# Mutating a nanobody against a DUF6538 protein

The target is a DUF6538 domain-containing protein from an unclassified Bradyrhizobium: MNYRMAYLSKDNDSSFWSFRTRTPSDILRALDNDRALLTFEQCMGSPAFVVSARIGAEVKFSLKTREVAIAEIRKNQAGVALAKLWAARRHCRAR

The starting binder is a 122-residue nanobody: QVQLVETGGGLVQAGGSLRLSCAASGNTSNIDVMGWYRQAPGKQRELVAAITKGGTIHYADSVQGRFTISRDNAKNAVYLQMNSLTPEDTAVYFCNALAPVPRDPNGEDEYWGQGTQVTVSS

Co-folded model of the target and the binder:
């Protein structure tokens, strides 16, 4: 598993939790300012949704929940999804 | 600022096909993701399919292989071809669009259509 440590943040008490992680430098060279489609499955009564995440030096987006338990699940889903995207991009390059 | 209008719903027998269309109007230039959700009576709205401006596609497992999403970027339209329909596909189908917020590129504005009814009879 090659993704950078991801974490949760809030801008203020009433905000949704945000996913945050650092983009690996080799990926950033290839994808800076591109967007990735991330999907989040239904969990704990919360509906499925999608995000168009911008790939910059940091990847940051809303997890659309104020409940930390749901945010932790979605953080792990996002981390796995990004790791798969990074691996796919690295595999498609000539090595 | 974006209006989405769905067409193509109706009544069809099991095993049949329908094609849904959704046209976006208004300030459409920054729409990145378009897609389809559905909601059956008494159930939560669920994701069916999504497609990015660049052509990246996602399907829900329940529709993979039967439904095809496509997009015309020049017309700001998204389409859903639904084949091999079963009564479990009966729902109101909603068009959805995501656009980056100009002042916050990590944020998104979300837009919904009014929905179109699809009814699959056995």
């Amino acid at each position: 598993m090659n993704y950078r440590m991801a974490y949760l943040s809030k801008d203020n008490d009433s905000s949704f939790w945000s996913f945050r992680t650092r983009t690996p430098s080799d990926i950033l060279r290839a994808l800076d300012n591109d967007r990735a489609l991330l999907t989040f499955e239904q969990c704990m009564g919360s509906p499925a949704f999608v995000v168009s995440a911008r790939i910059g030096a940091e990847v940051k987006f809303s997890l659309k929940t104020r409940e930390v338990a749901i945010a932790e699940i979605r953080k792990n889903q996002a981390g796995v999804a990004l790791a798969k995207l990074w691996a796919a991009r690295r595999h498609c390059r000539a090595r | 600022q974006v209006q989405l209008v769905e067409t193509g719903g109706g009544l069809v027998q099991a095993g049949g096909s329908l094609r849904l269309s959704c046209a976006a109007s208004g300030n459409t230039s920054n729409i990145d993701v378009m897609g389809w959700y559905r909601q059956a009576p008494g159930k939560q709205r669920e994701l069916v399919a999504a497609i990015t401006k660049g052509g990246t596609i996602h399907y829900a497992d329940s529709v993979q292989g039967r439904f095809t999403i496509s997009r015309d970027n020049a017309k700001n339209a998204v389409y859903l071809q639904m084949n091999s329909l079963t009564p479990e596909d009966t729902a109101v189908y909603f068009c959805n669009a995501l656009a980056p917020v100009p002042r916050d590129p990590n944020g998104e504005d979300e837009y919904w259509g009014q929905g179109t009814q699809v009814t699959v009879s056995s």

The site consists mostly of strands, where the target's hydrophobic L37 and V50 lie among polar T39 and S52. The target's R35, R54, K60 and K64 add positive charge. Numbering runs sequentially along each chain and follows no antibody scheme. All structures and binding effects here come from computation, not measurement.

## Trial 1: T52Y+N106S+E110S

The starting design is the current lead. Its T52 (CDR2) rests on target L37. In CDR3, N106 hydrogen-bonds to target R54 and touches K60, while E110 pairs with target K64. By the model's reckoning, the variant is a far weaker binder. No reliable pose emerges, though removing a salt bridge may contribute.

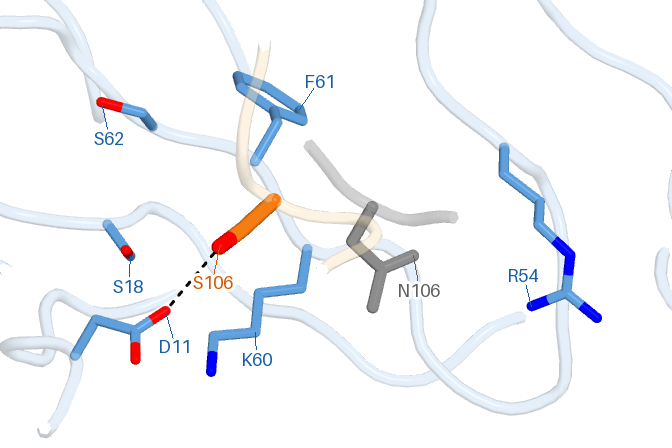
N106S with target R54, K60 and S62, showing the old side chain in gray, the new in orange and target residues in blue. Only one of the repeated predictions is pictured each time, with dashes for its possible hydrogen bonds; the discussion ignores those that don't recur across predictions.

## Trial 2: T56M+E108G

T56 (CDR2) touches target L37, and E108 (CDR3) hydrogen-bonds to the backbone of target S52. When the pair is modeled, the complex is destabilized. M56 reaches target A36 as well as L37, but G108 makes no lasting contact, and binder L98 and E110 lose their partners. Glycine may loosen CDR3.

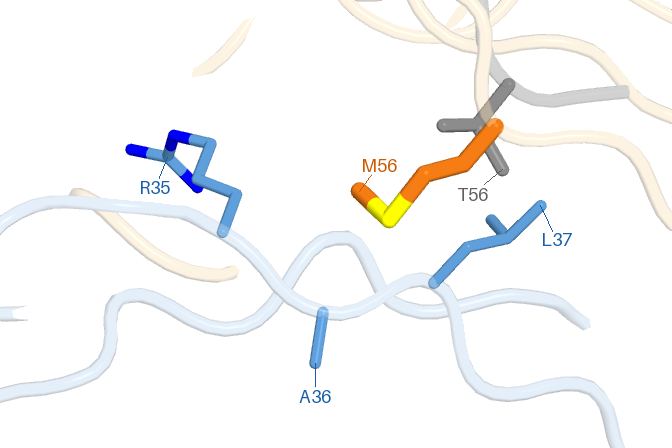
T56M with target R35, A36 and L37.

## Trial 3: A50F+P105W

A50 (CDR2) grazes target L37 and V50. P105 (CDR3) lies against target R54, and its backbone hydrogen-bonds to target R35. The mutations likely make a far looser binder, according to the prediction. The variant cannot be placed with confidence, and either aromatic ring may be too bulky.

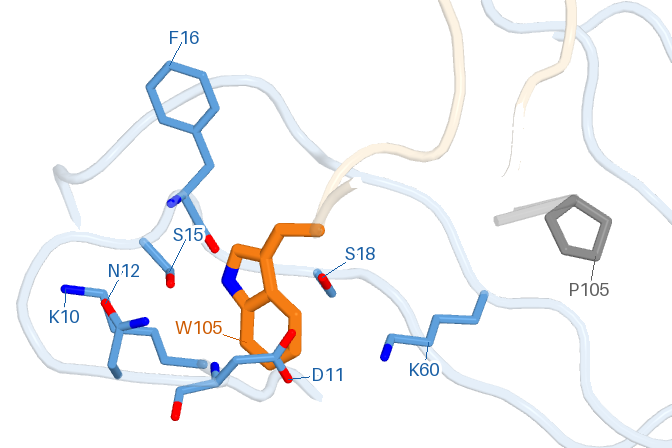
P105W laid onto the earlier design's pose, with target D11, F16 and K60.

## Trial 4: P100I+N106D

In CDR3, P100 touches target R35, and N106 hydrogen-bonds to target R54. P100I+N106D seems to enhance predicted affinity, and the variant becomes the current lead.

I100 still touches R35, while D106 forms a salt bridge with R54 and stays against target K60. Framework Q44 loses a hydrogen bond to target Q42. Aspartate has nearly the shape of asparagine, so it plausibly adds charge attraction without disturbing the fit, although I100 may share the credit.

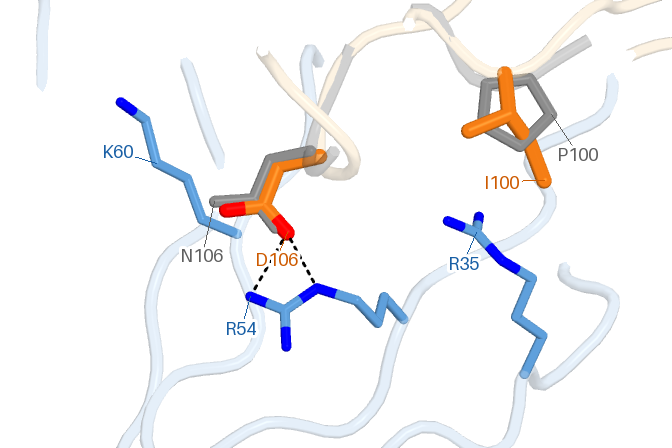
P100I+N106D with target R35, R54 and K60.

## Trial 5: D32N+I57G

D32 (CDR1) hydrogen-bonds to target S52, and I57 (CDR2) only brushes target L37. The model rates this variant a weaker binder than the current lead. N32 keeps the hydrogen bond, but G57 and its neighbor T56 both lose touch with L37. A more flexible CDR2 or the lost negative charge could be responsible.

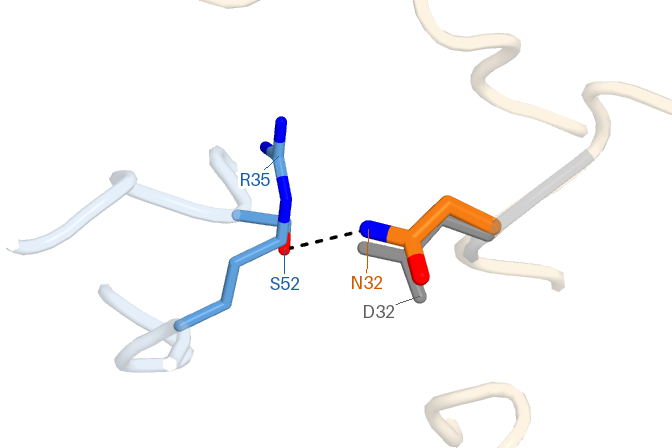
D32N with target R35 and S52.

## Trial 6: D32K+P105N

Binder D32 bonds to target S52, while P105 contacts target R35 and R54. With these mutations, the modeled complex is greatly destabilized. Its geometry is uncertain, but lysine may be repelled by the basic site, and replacing proline may relax a useful loop shape.

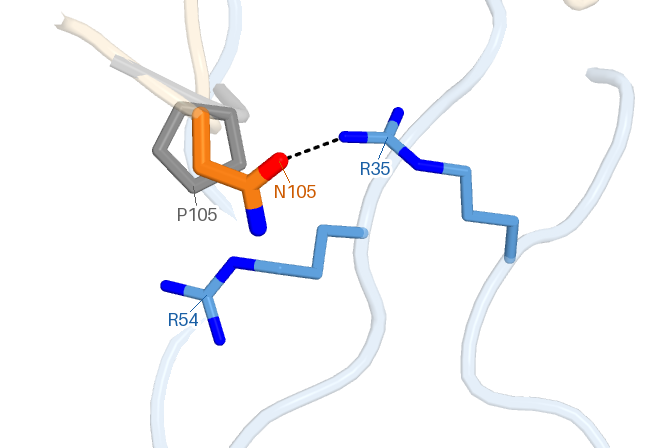
P105N with target R35 and R54.

## Trial 7: D32E+G54D+E108L

Binder D32 and E108 both hydrogen-bond to target S52, whereas G54 (CDR2) has no stable partner. The variant is predicted to bind about as tightly as the current lead, and is not kept. E32 now leans on target R35, L108 lies against target V51 and S52, and D54 stays unengaged. The new packing may offset the lost hydrogen bonds.

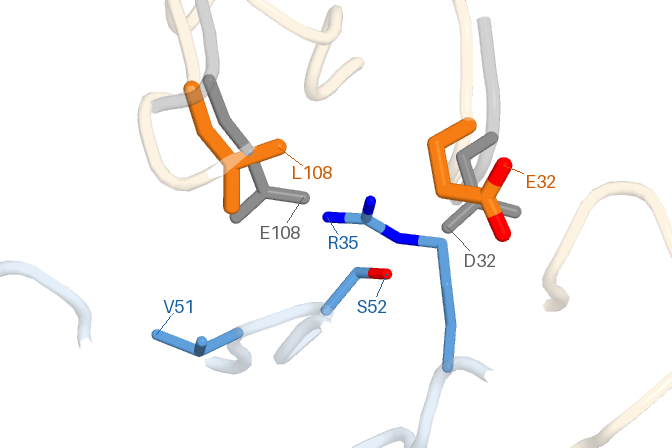
D32E+E108L with target R35, V51 and S52.

## Trial 8: D32M+T56E+E108P

Binder D32 and E108, the partners of target S52, change again, along with T56, which touches target L37. The combination seems to diminish computed affinity sharply. No dependable pose is found. Proline could distort CDR3, and a charged glutamate may be a poor neighbor for leucine.

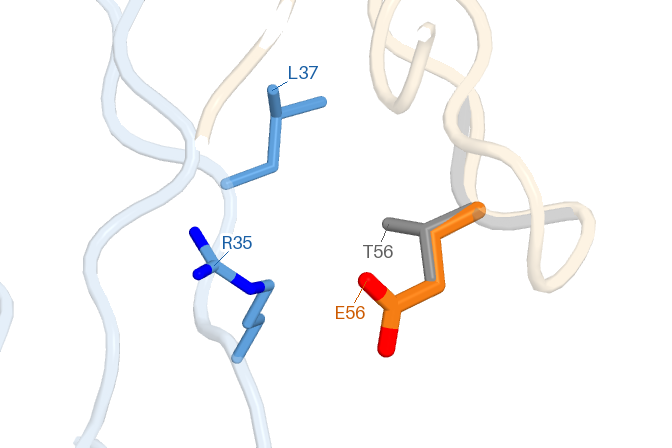
T56E laid onto the earlier design's pose, with target R35 and L37.

## Trial 9: H58N+E108S

H58 (CDR2) rests on target T39, and binder E108 bonds to the backbone of target S52. By the model's reckoning, the variant binds about as well as the current lead, which stays. N58 touches target L37 and T39, while S108 has no persistent contact. As in trial 7, the E108 hydrogen bond looks replaceable.

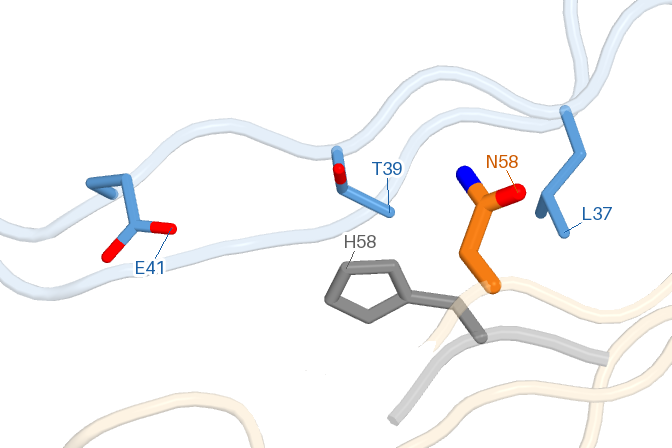
H58N with target L37, T39 and E41.

## Trial 10: I57T+D106G

Binder I57 grazes target L37, and D106 pairs with target R54 while touching K60. When the mutations are modeled, the complex is strongly destabilized. T57 grazes L37 as before, but G106 only skims target K60, F61 and S62. Binder P105 loses its bond to target R35. Binder D32 gains a salt bridge to R35, which apparently cannot make up for the CDR3 losses.

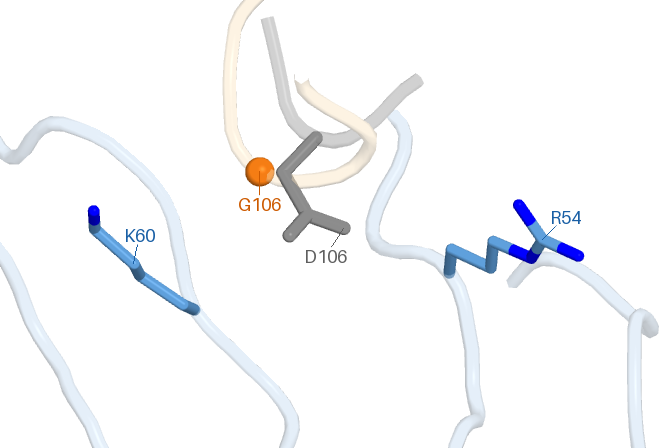
D106G with target R54 and K60.

## Trial 11: L98Y+D106L

In CDR3, L98 sits against target V50, and D106 pairs with target R54. The prediction is a much looser binder. There is no trustworthy pose to inspect, but leucine cannot form the salt bridge, and tyrosine may crowd V50.

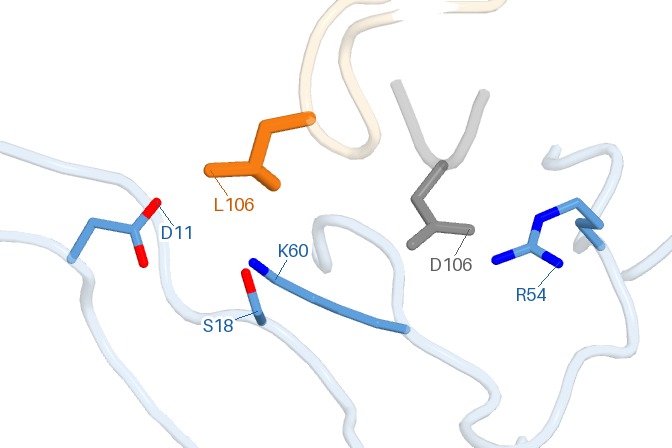
D106L laid onto the earlier design's pose, with target R54 and K60.

## Trial 12: P105E+D106E+E108G

Together, these CDR3 residues contact target R35, S52, R54 and K60. Changing them seems to diminish predicted affinity greatly. E105 and G108 have no steady partners, and E106 merely brushes target F61 and S62, although binder D32 gains a salt bridge to R35. Negative charge probably helps only where the loop positions it well.

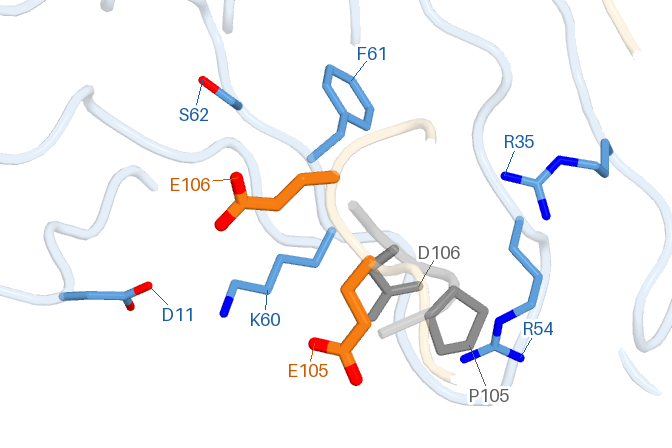
P105E+D106E with target R35, R54, K60, F61 and S62.

## Trial 13: I100T+D106E

Binder I100 touches target R35, and D106 pairs with target R54. The model judges the variant a weaker binder than the current lead. T100 keeps its contact. E106 still touches target K60, but loses the salt bridge and approaches the like charge of target E58. One extra methylene may misplace the carboxylate, though the more polar T100 could also cost something.

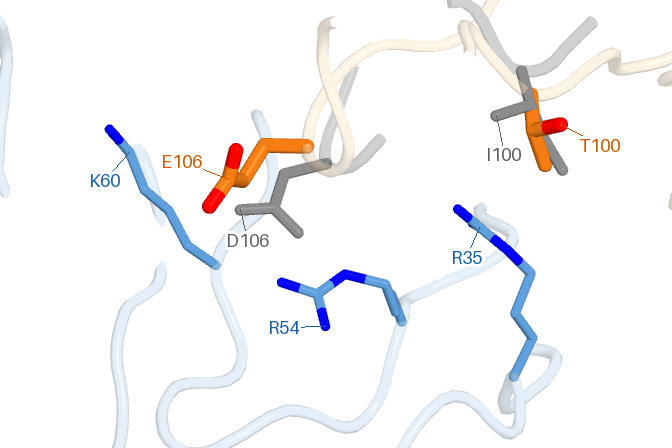
I100T+D106E with target R35, R54 and K60.

## Trial 14: D32E+V33M+I100T

In CDR1, D32 bonds to target S52 and V33 touches target L37, while I100 in CDR3 meets target R35. Once modeled, the complex is severely destabilized. No convincing pose is available to explain this. D32E appeared in a neutral variant, so suspicion falls more on the long methionine and on I100T.

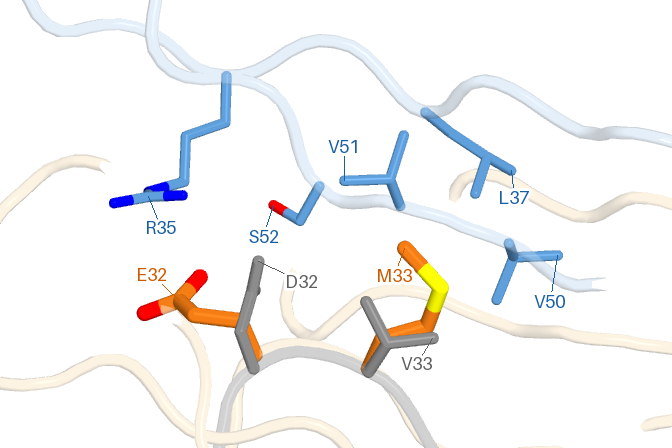
D32E+V33M with target R35, L37, V50 and S52.

## Trial 15: V33I+T52Q+H58S

Binder V33 and T52 both lie against target L37, and H58 rests on target T39. These mutations likely make the binder tighter, by prediction, and the variant becomes the current lead.

I33 touches target S52 as well as L37. Q52 keeps the L37 contact and hydrogen-bonds to the backbone of target R35, while S58 hydrogen-bonds to T39. Elsewhere, framework L47 gains contact with target A48, and binder E108 trades packing against S52 for a salt bridge with target K64. Adding hydrogen bonds around a preserved hydrophobic contact plausibly explains the gain, but no single mutation can be credited.

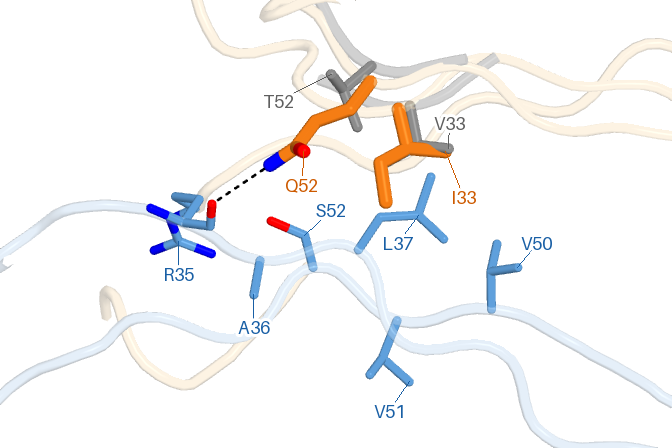
V33I+T52Q with target R35, L37 and S52.

## Trial 16: A50R+S58V

In the current lead, A50 sits against target V50, and S58 hydrogen-bonds to target T39. A50R+S58V seems to reduce modeled affinity drastically, and is not kept. The pose is unresolved, but arginine probably forces bulk and charge onto a hydrophobic patch, and valine has no hydroxyl to offer T39.

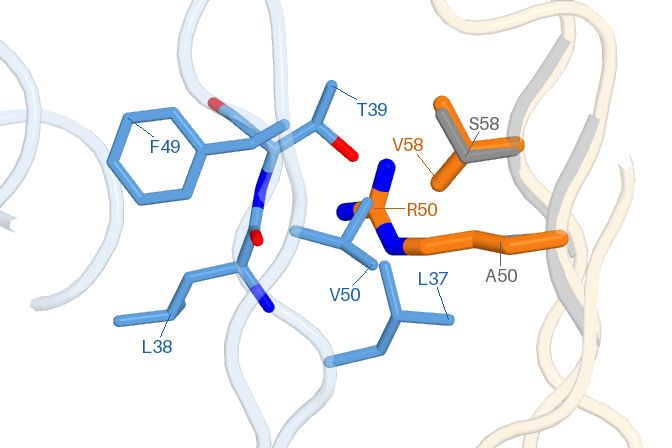
A50R+S58V laid onto the earlier design's pose, with target L37, T39 and V50.

## The final design and what the target wants

The best design carries V33I+T52Q+H58S+P100I+N106D, from trials 4 and 15: QVQLVETGGGLVQAGGSLRLSCAASGNTSNIDIMGWYRQAPGKQRELVAAIQKGGTISYADSVQGRFTISRDNAKNAVYLQMNSLTPEDTAVYFCNALAIVPRDPDGEDEYWGQGTQVTVSS

It is predicted to bind far better than the starting nanobody, with moderate confidence in the modeled interface.

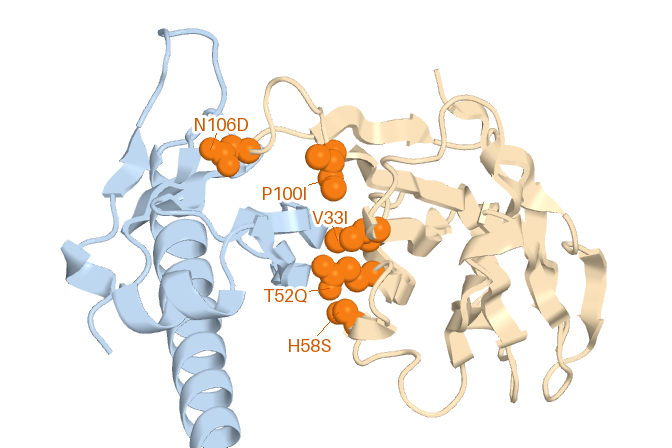
The whole final complex, with the target in pale blue, the binder in pale orange and the mutated side chains as orange spheres.

Every trial combines mutations, so preferences at single positions are inferences. In CDR3, the predictions favor aspartate at binder position 106, facing target R54 and K60, with proline at 105 and isoleucine at 100 against target R35. Over target L37 and V50, they favor modest aliphatic side chains: binder I33, L47, A50 and L98, joined by T56. Around this patch they favor hydrogen bonds, from binder D32 to target S52, Q52 to the target R35 backbone, and S58 to target T39. Binder position 108 is more permissive, accepting leucine or serine in the combinations tried.

The predictions disfavor variants with a bulky residue at binder position 50, lysine or methionine at 32, glycine or proline at 108, or a replacement for P105. They also disfavor every variant that gives up D106, even for glutamate, which suggests that this basic site needs negative charge at a particular reach.